Engineer: What is the target?

Analyst: The penicillinase repressor from Anaerobutyricum hallii, possibly just one domain of it.

Engineer: The binder is a nanobody, and both chains are numbered sequentially.

Target: MTDSIIRLTKSEEKIMKMFWKQNGEPLTSSEVVEASPDRNWKASSVHLLLNSLLNKGVIEVRGFKRTAKNYARTFQPSLSKIESTYIILS

Starting nanobody: QVQLVESGGGLVQPGGSLRLSCAASGFTISNAVMGWYRQAPGKQRELVARFLSYDNTEYADSVKGRFTISGDNAKNTVYLQMNSLKPEDTAVYYCNAKDFAGISDDDFEEYWGQGTQVTVSS

Predicted structure:
Amino acid sequence: MTDSIIRLTKSEEKIMKMFWKQNGEPLTSSEVVEASPDRNWKASSVHLLLNSLLNKGVIEVRGFKRTAKNYARTFQPSLSKIESTYIILS
Amino acid sequence: QVQLVESGGGLVQPGGSLRLSCAASGFTISNAVMGWYRQAPGKQRELVARFLSYDNTEYADSVKGRFTISGDNAKNTVYLQMNSLKPEDTAVYYCNAKDFAGISDDDFEEYWGQGTQVTVSS
């Protein structure tokens, strides 16, 4: 792949910084909220933000954890995509 | 527009092996809990294997150690490797997907394939 450019919003940047503080360990959406006490985004927006980061390819679904109701996706940075992409902060 | 297409079934002797494939279209398997179920004549459909992640797979007790579920995200396909097959494994095998790519973690769409027959007979 040649160069590609991905633009992150301020909220998306905060989430990516949180993942890097956690060494990129896979987290559910609830765990992303818990791991982000200094977030600049509303907890109710976490699903939209994670789906946006998925669509941009900078995170990926690693697998699923069981929940009381069903299953929850776990998310982690996509290291191969990040290494091959210029990321521009808004 | 969602489709799950199973293949790889057939007639095999006891002790033999088969590899089932489930090719998905209309959704991305990495956003889904993928699984294999089977139904023998006169019995209820039962879970065979469930793929939660490459290091978290679940199996029916009757198939542990003999069957392996795996996924290939690049091909959008899930597999069931069936080794040491027994006559008791004779059934129609169905691919199942619970697709969690919706707006909320609690939302999923469930899809079933049409099934592939596996017959283990001497």

Where do they meet?

Analyst: The target offers strands carrying Arg62, Phe64, Arg66, Tyr71 and Arg73, a loop with Asn70, and helices bearing Ser29, His47 and Asn51. The binder's Val33, Leu52 and Phe100 rest against the two aromatic rings, while its Asp105 reaches the helices. Plausible as they may look, all structures and binding effects here are computed, not measured.

Engineer: What do S53G and Y54R do in CDR2?

Analyst: The modelled interaction gets stronger, making this the incumbent, the design that later swaps build on. The contacts don't explain it: the binder's position 53 only grazes the target's Arg62 and Gly63 either way, and the new arginine puts a like charge near Arg62. Neither swap can be credited alone.

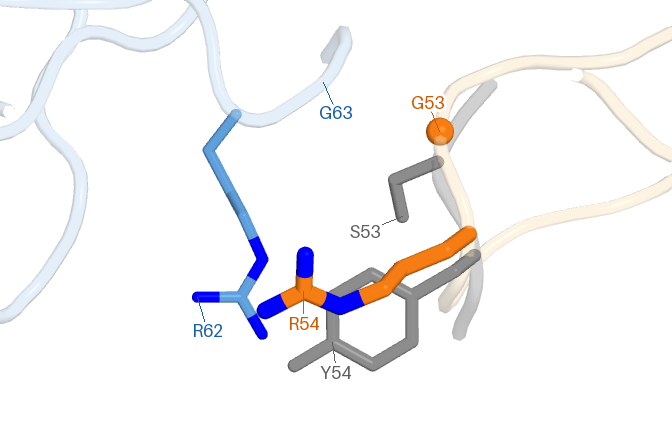
S53G and Y54R beside target Arg62 and Gly63, with old side chains gray, new ones orange and target residues blue. In every panel, a dashed line is a polar contact in that particular model; the text counts only contacts that most of the models share.

Engineer: And F100N with G102S, in CDR3?

Analyst: Predicted binding weakens. The binder's Phe100 lies against the target's Phe64, Tyr71 and Arg73; asparagine hydrogen-bonds to the Tyr71 backbone but leaves both rings. Serine loses glycine's backbone bond to target Asn51. New contacts from binder Asp106 apparently don't compensate.

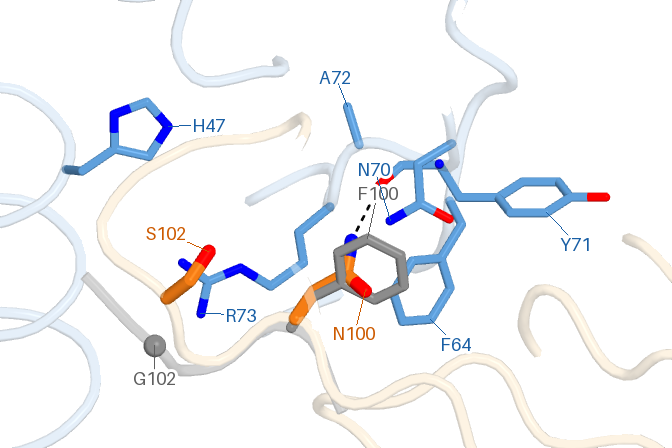
F100N and G102S with target His47, Phe64, Tyr71 and Arg73.

Engineer: What about I103P, in the same loop?

Analyst: The modelled interaction is essentially unchanged, so the incumbent stays. Isoleucine's backbone hydrogen bond to target His47 gives way to a glancing contact, at no evident cost.

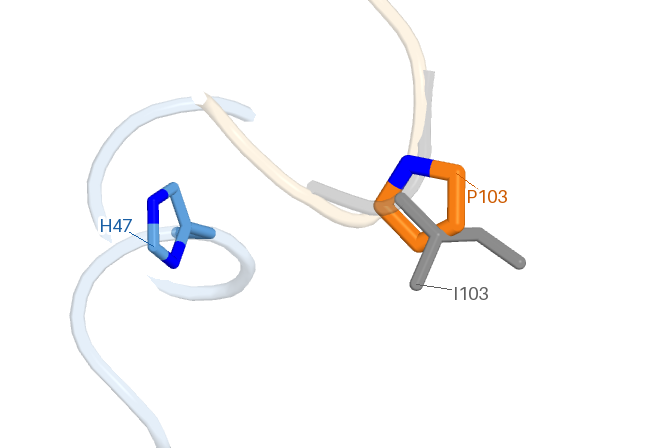
I103P next to target His47.

Engineer: Suppose I103P comes with F100L.

Analyst: That strengthens the modelled interaction, and both swaps are carried forward. Leucine keeps phenylalanine's contacts with target Phe64, Tyr71 and Arg73, including the backbone bond to Arg73. Proline retains the His47 bond here, and binder Lys98 gains contact with target Tyr71. Since proline alone is neutral, leucine probably drives the gain.

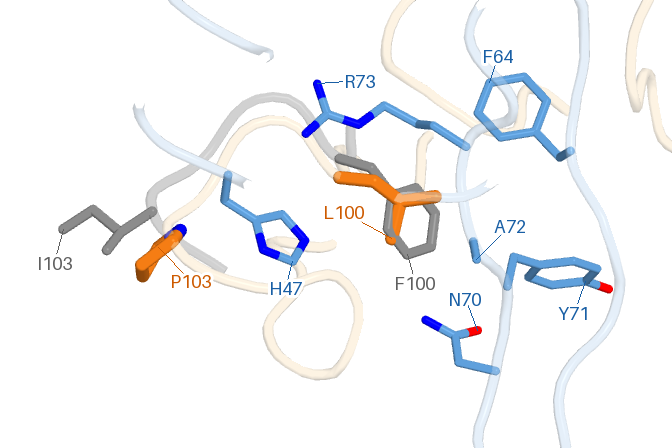
F100L and I103P with target His47, Phe64, Tyr71 and Arg73.

Engineer: How does F108V fare, further along CDR3?

Analyst: Stronger in the model, and it becomes the incumbent. Valine sits against target Asn70 just as phenylalanine does, while binder Leu100 now also reaches target Ala72. The smaller side chain may let the loop settle closer.

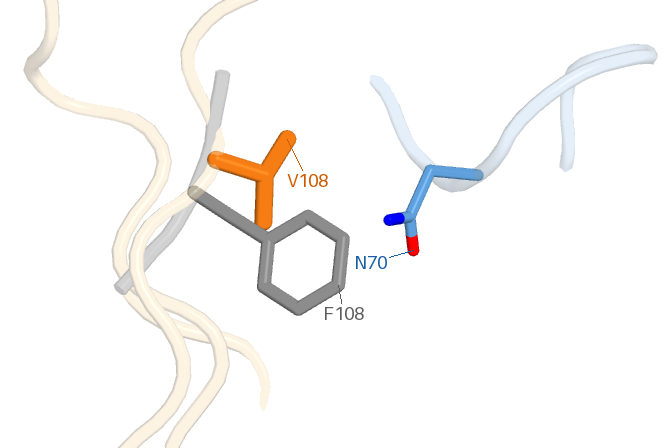
F108V beside target Asn70.

Engineer: What happens with D105N?

Analyst: The modelled interaction gets weaker. The binder's aspartate hydrogen-bonds to target Ser29 and His47, whereas asparagine merely rests against His47. Binder Asn31 also stops packing against target Arg73. The shapes are similar, so the charged carboxylate is probably the better acceptor here.

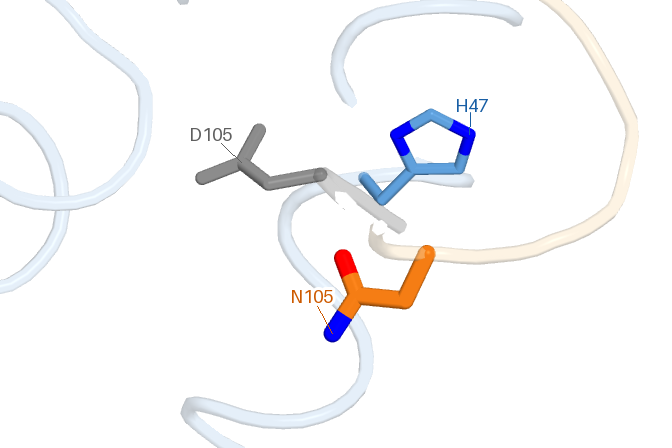
D105N near target His47, with the old binder laid onto the new pose.

Engineer: And D105N together with D55A, in CDR2?

Analyst: This is also predicted to bind more weakly than the incumbent. Alanine gives up the salt bridge to target Arg62. Asparagine keeps a hydrogen bond to target His47 this time, but still misses Ser29. Because D105N hurts alone, alanine's share is unclear.

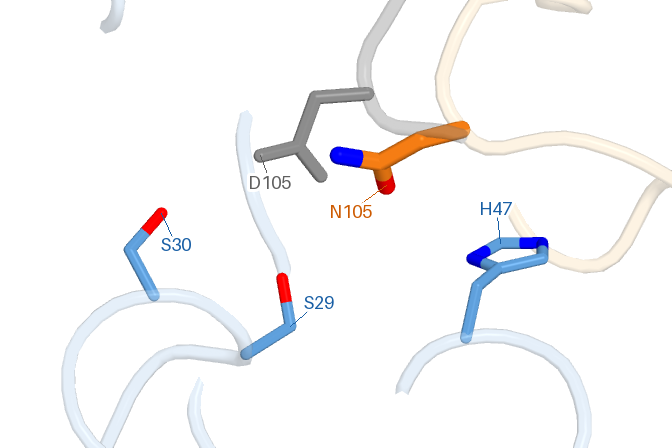
D105N with target Ser29, Ser30 and His47.

Engineer: What comes of L52Q in CDR2 with G102R in CDR3?

Analyst: A much weaker modelled interaction. Glutamine touches target Phe64 and Tyr71 but lacks leucine's backbone-to-backbone bond with Phe64, and arginine loses the backbone bond that glycine makes to target His47 in the incumbent. The salt bridge from binder Glu58 to target Arg66 goes too, although one forms between binder Arg54 and target Glu60. Either swap could be responsible.

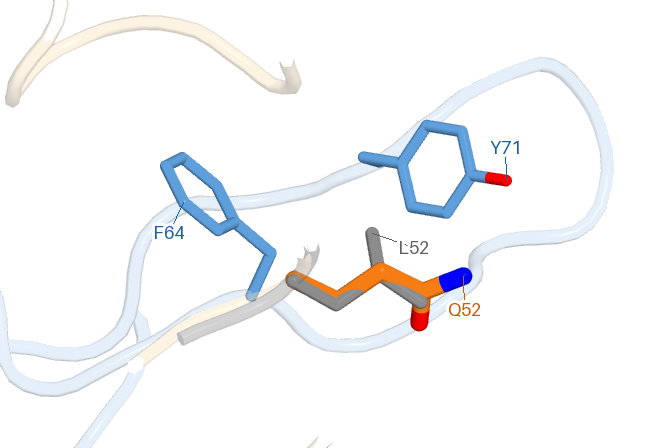
L52Q against target Phe64 and Tyr71.

Engineer: What does G102H do on its own?

Analyst: It weakens the modelled interaction. The backbone bond to target His47 disappears, as does the one from binder Ala101 to target Asn51. Glycine may allow a close approach or a backbone shape that side chains disturb, which would fit the serine and arginine variants too.

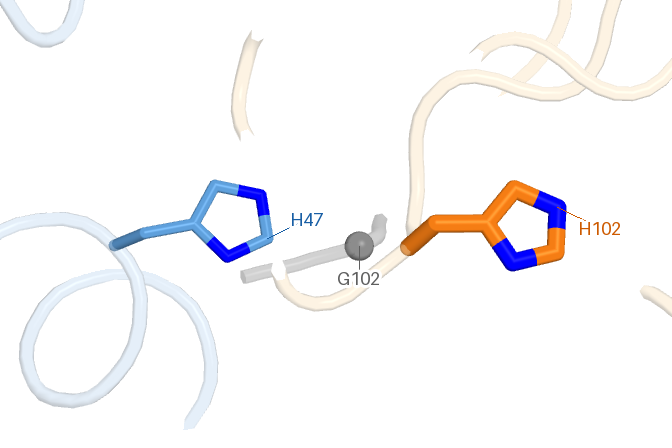
G102H beside target His47.

Engineer: How about L52V with D55N?

Analyst: Binding comes out weaker in the prediction. Valine preserves leucine's backbone bond to target Phe64 and its contact with Tyr71, but asparagine cannot keep the salt bridge to target Arg62. The lost charge is the visible suspect, though the shorter valine may contribute.

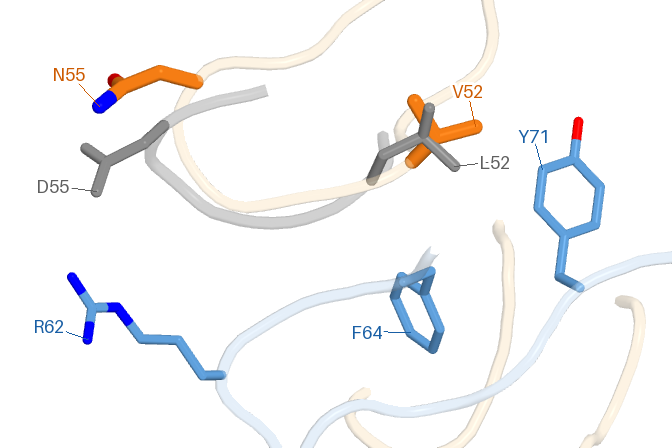
L52V and D55N with target Arg62, Phe64 and Tyr71.

Engineer: And V33Y in CDR1 with G53K?

Analyst: The modelled interaction gets far weaker, and the binder cannot be placed reliably, so its new contacts are unknown. In the incumbent, Val33 nestles against target Phe64 and Tyr71, and Gly53 skims the target strand from Arg62 to Phe64. Both replacements are much larger, so crowding is plausible.

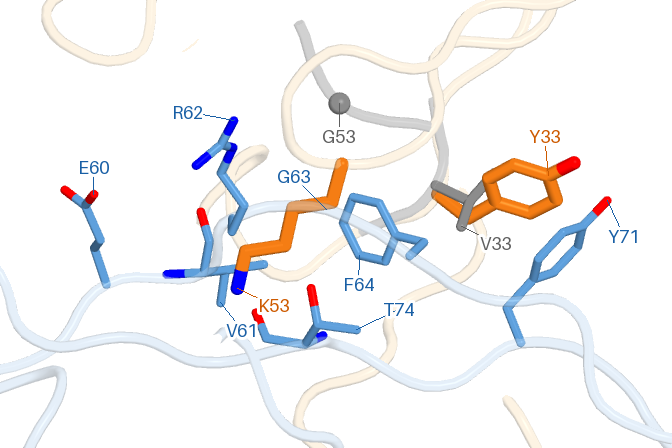
V33Y and G53K near target Arg62, Gly63, Phe64 and Tyr71, with the variant laid onto the earlier design's pose.

Engineer: What if L100F restores the original residue?

Analyst: The modelled interaction weakens. Phenylalanine still meets target Phe64, Tyr71 and Arg73, but loses Ala72 and the backbone bond to Arg73. Binder Asn31, Lys98 and Ala101 each lose a contact, although binder Asp105 gains a salt bridge to target Arg73. This single swap supports leucine as the better fit.

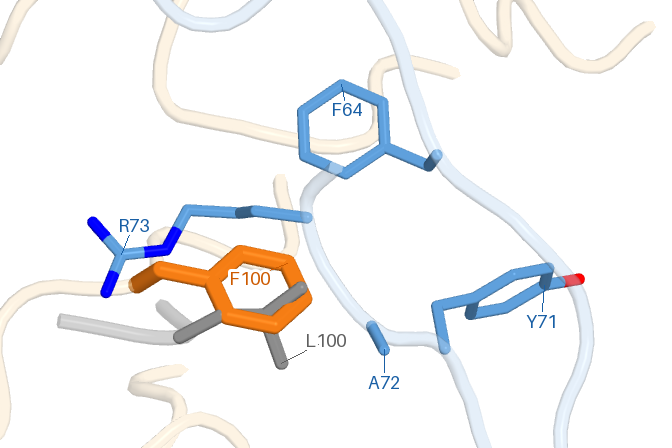
L100F among target Phe64, Tyr71, Ala72 and Arg73.

Engineer: What about L100R with P103F?

Analyst: Predicted binding becomes much weaker. Arginine adds hydrogen bonds to target Asn70 and the Tyr71 backbone, and phenylalanine reaches target Leu48. Yet leucine's hold on Ala72 and the backbone bond to Arg73 vanish, along with the same supporting contacts as in the previous step. Two bulky residues may displace the loop.

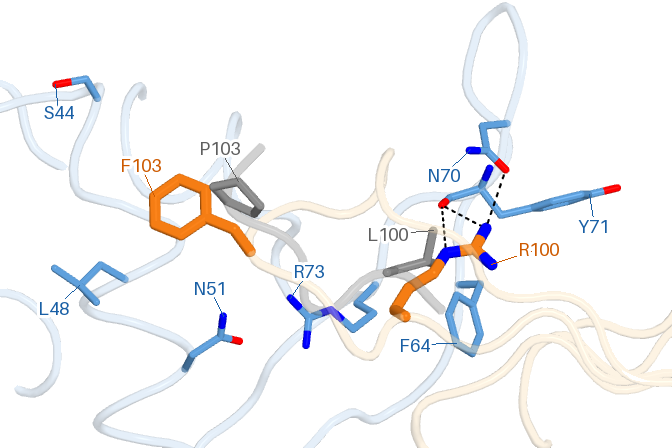
L100R and P103F with target Leu48, Phe64, Asn70, Tyr71 and Arg73.

Engineer: How do A32L in CDR1 and L52F fare?

Analyst: Far weaker in the model, with no trustworthy placement of the binder. The incumbent's Ala32 just brushes target Phe64, while its Leu52 bonds to that residue's backbone. Enlarging both may overfill the space there.

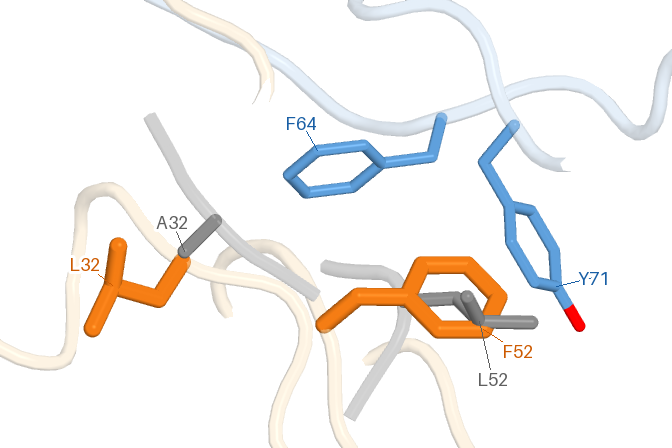
L52F and A32L near target Phe64 and Tyr71.

Engineer: And S30G, also in CDR1?

Analyst: The modelled interaction holds about level, and the swap is not kept. Serine and glycine alike make only marginal contact with target Val61 and Phe64, so this side chain seems to matter little.

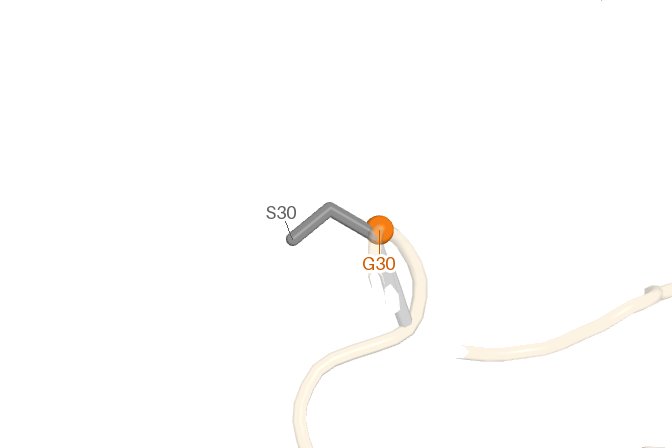
S30G, with no target residue close enough to be drawn.

Engineer: What follows from A32P with D105V?

Analyst: The modelled interaction weakens sharply, and the pose is too uncertain to read. Valine's side chain cannot make aspartate's hydrogen bonds to target Ser29 and His47, and proline might distort CDR1 near target Phe64. Their effects can't be separated.

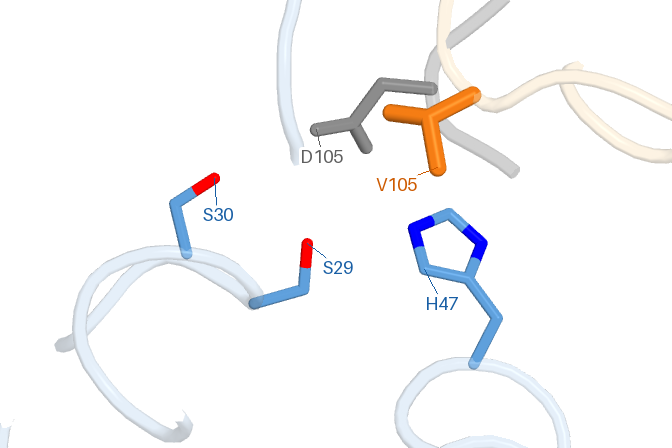
D105V near target Ser29, Ser30 and His47, with the variant laid onto the earlier design's pose.

Engineer: Suppose L52F is paired with R54D.

Analyst: The result is a weaker modelled interaction. Phenylalanine contacts target Phe64 and Tyr71 but loses the backbone bond to Phe64. Aspartate removes the like charge near target Arg62, yet finds no lasting partner, so an opposite charge nearby does not guarantee a salt bridge.

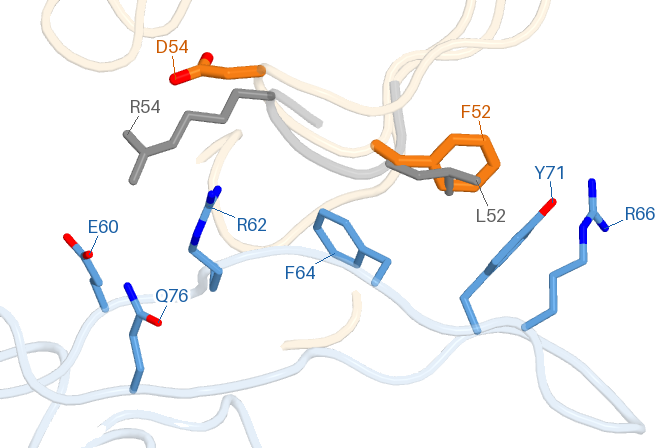
L52F and R54D with target Arg62, Phe64 and Tyr71.

Engineer: And L100E with S104R?

Analyst: The modelled interaction gets much weaker. Glutamate keeps target Phe64 and Arg73 but leaves Tyr71 and Ala72, and arginine, like serine, hardly reaches target His47. Binder Asn31, Lys98 and Val108 lose packing too. A charge probably suits this aromatic patch poorly, though the arginine may share the blame.

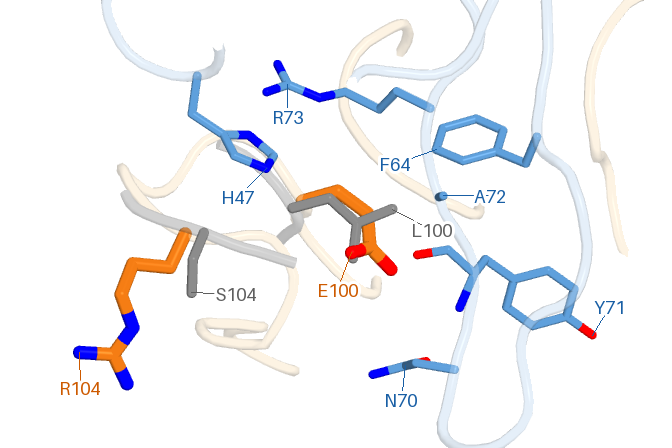
L100E and S104R with target His47, Phe64, Tyr71, Ala72 and Arg73.

Engineer: Which design comes out best overall?

Analyst: The one carrying S53G, Y54R, F100L, I103P and F108V. Its modelled interaction is far stronger than the starting design's, and its interface is predicted with confidence.

Final nanobody: QVQLVESGGGLVQPGGSLRLSCAASGFTISNAVMGWYRQAPGKQRELVARFLGRDNTEYADSVKGRFTISGDNAKNTVYLQMNSLKPEDTAVYYCNAKDLAGPSDDDVEEYWGQGTQVTVSS

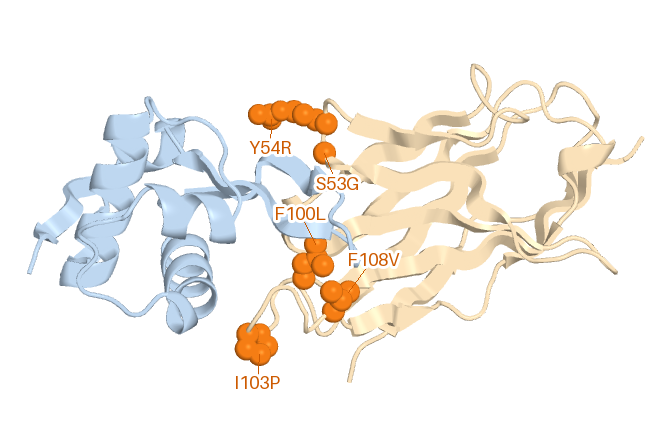
The whole final complex, with the target pale blue, the binder pale orange and side chains that differ from the start as orange spheres.

Engineer: So what does this target want from a binder?

Analyst: The predictions favor moderately sized hydrophobic side chains over the target's Phe64 and Tyr71: the binder's Val33, Leu52 and, with the clearest evidence, Leu100. Valine is preferred to phenylalanine at binder position 108, beside target Asn70. Around that core they favor binder Asp105 for target Ser29 and His47, and Gly102 in a loop whose backbone bonds to target His47 and Asn51. Binder Asp55 and Glu58 pair with target Arg62 and Arg66, though neither is tested alone.

Avoid removing the charge at binder position 105, adding bulk at 102 or placing a ring at 100. On the less direct evidence of paired swaps, also avoid polar or charged residues at 100, losing the acid at 55, and larger side chains at 32, 33, 52 and 53.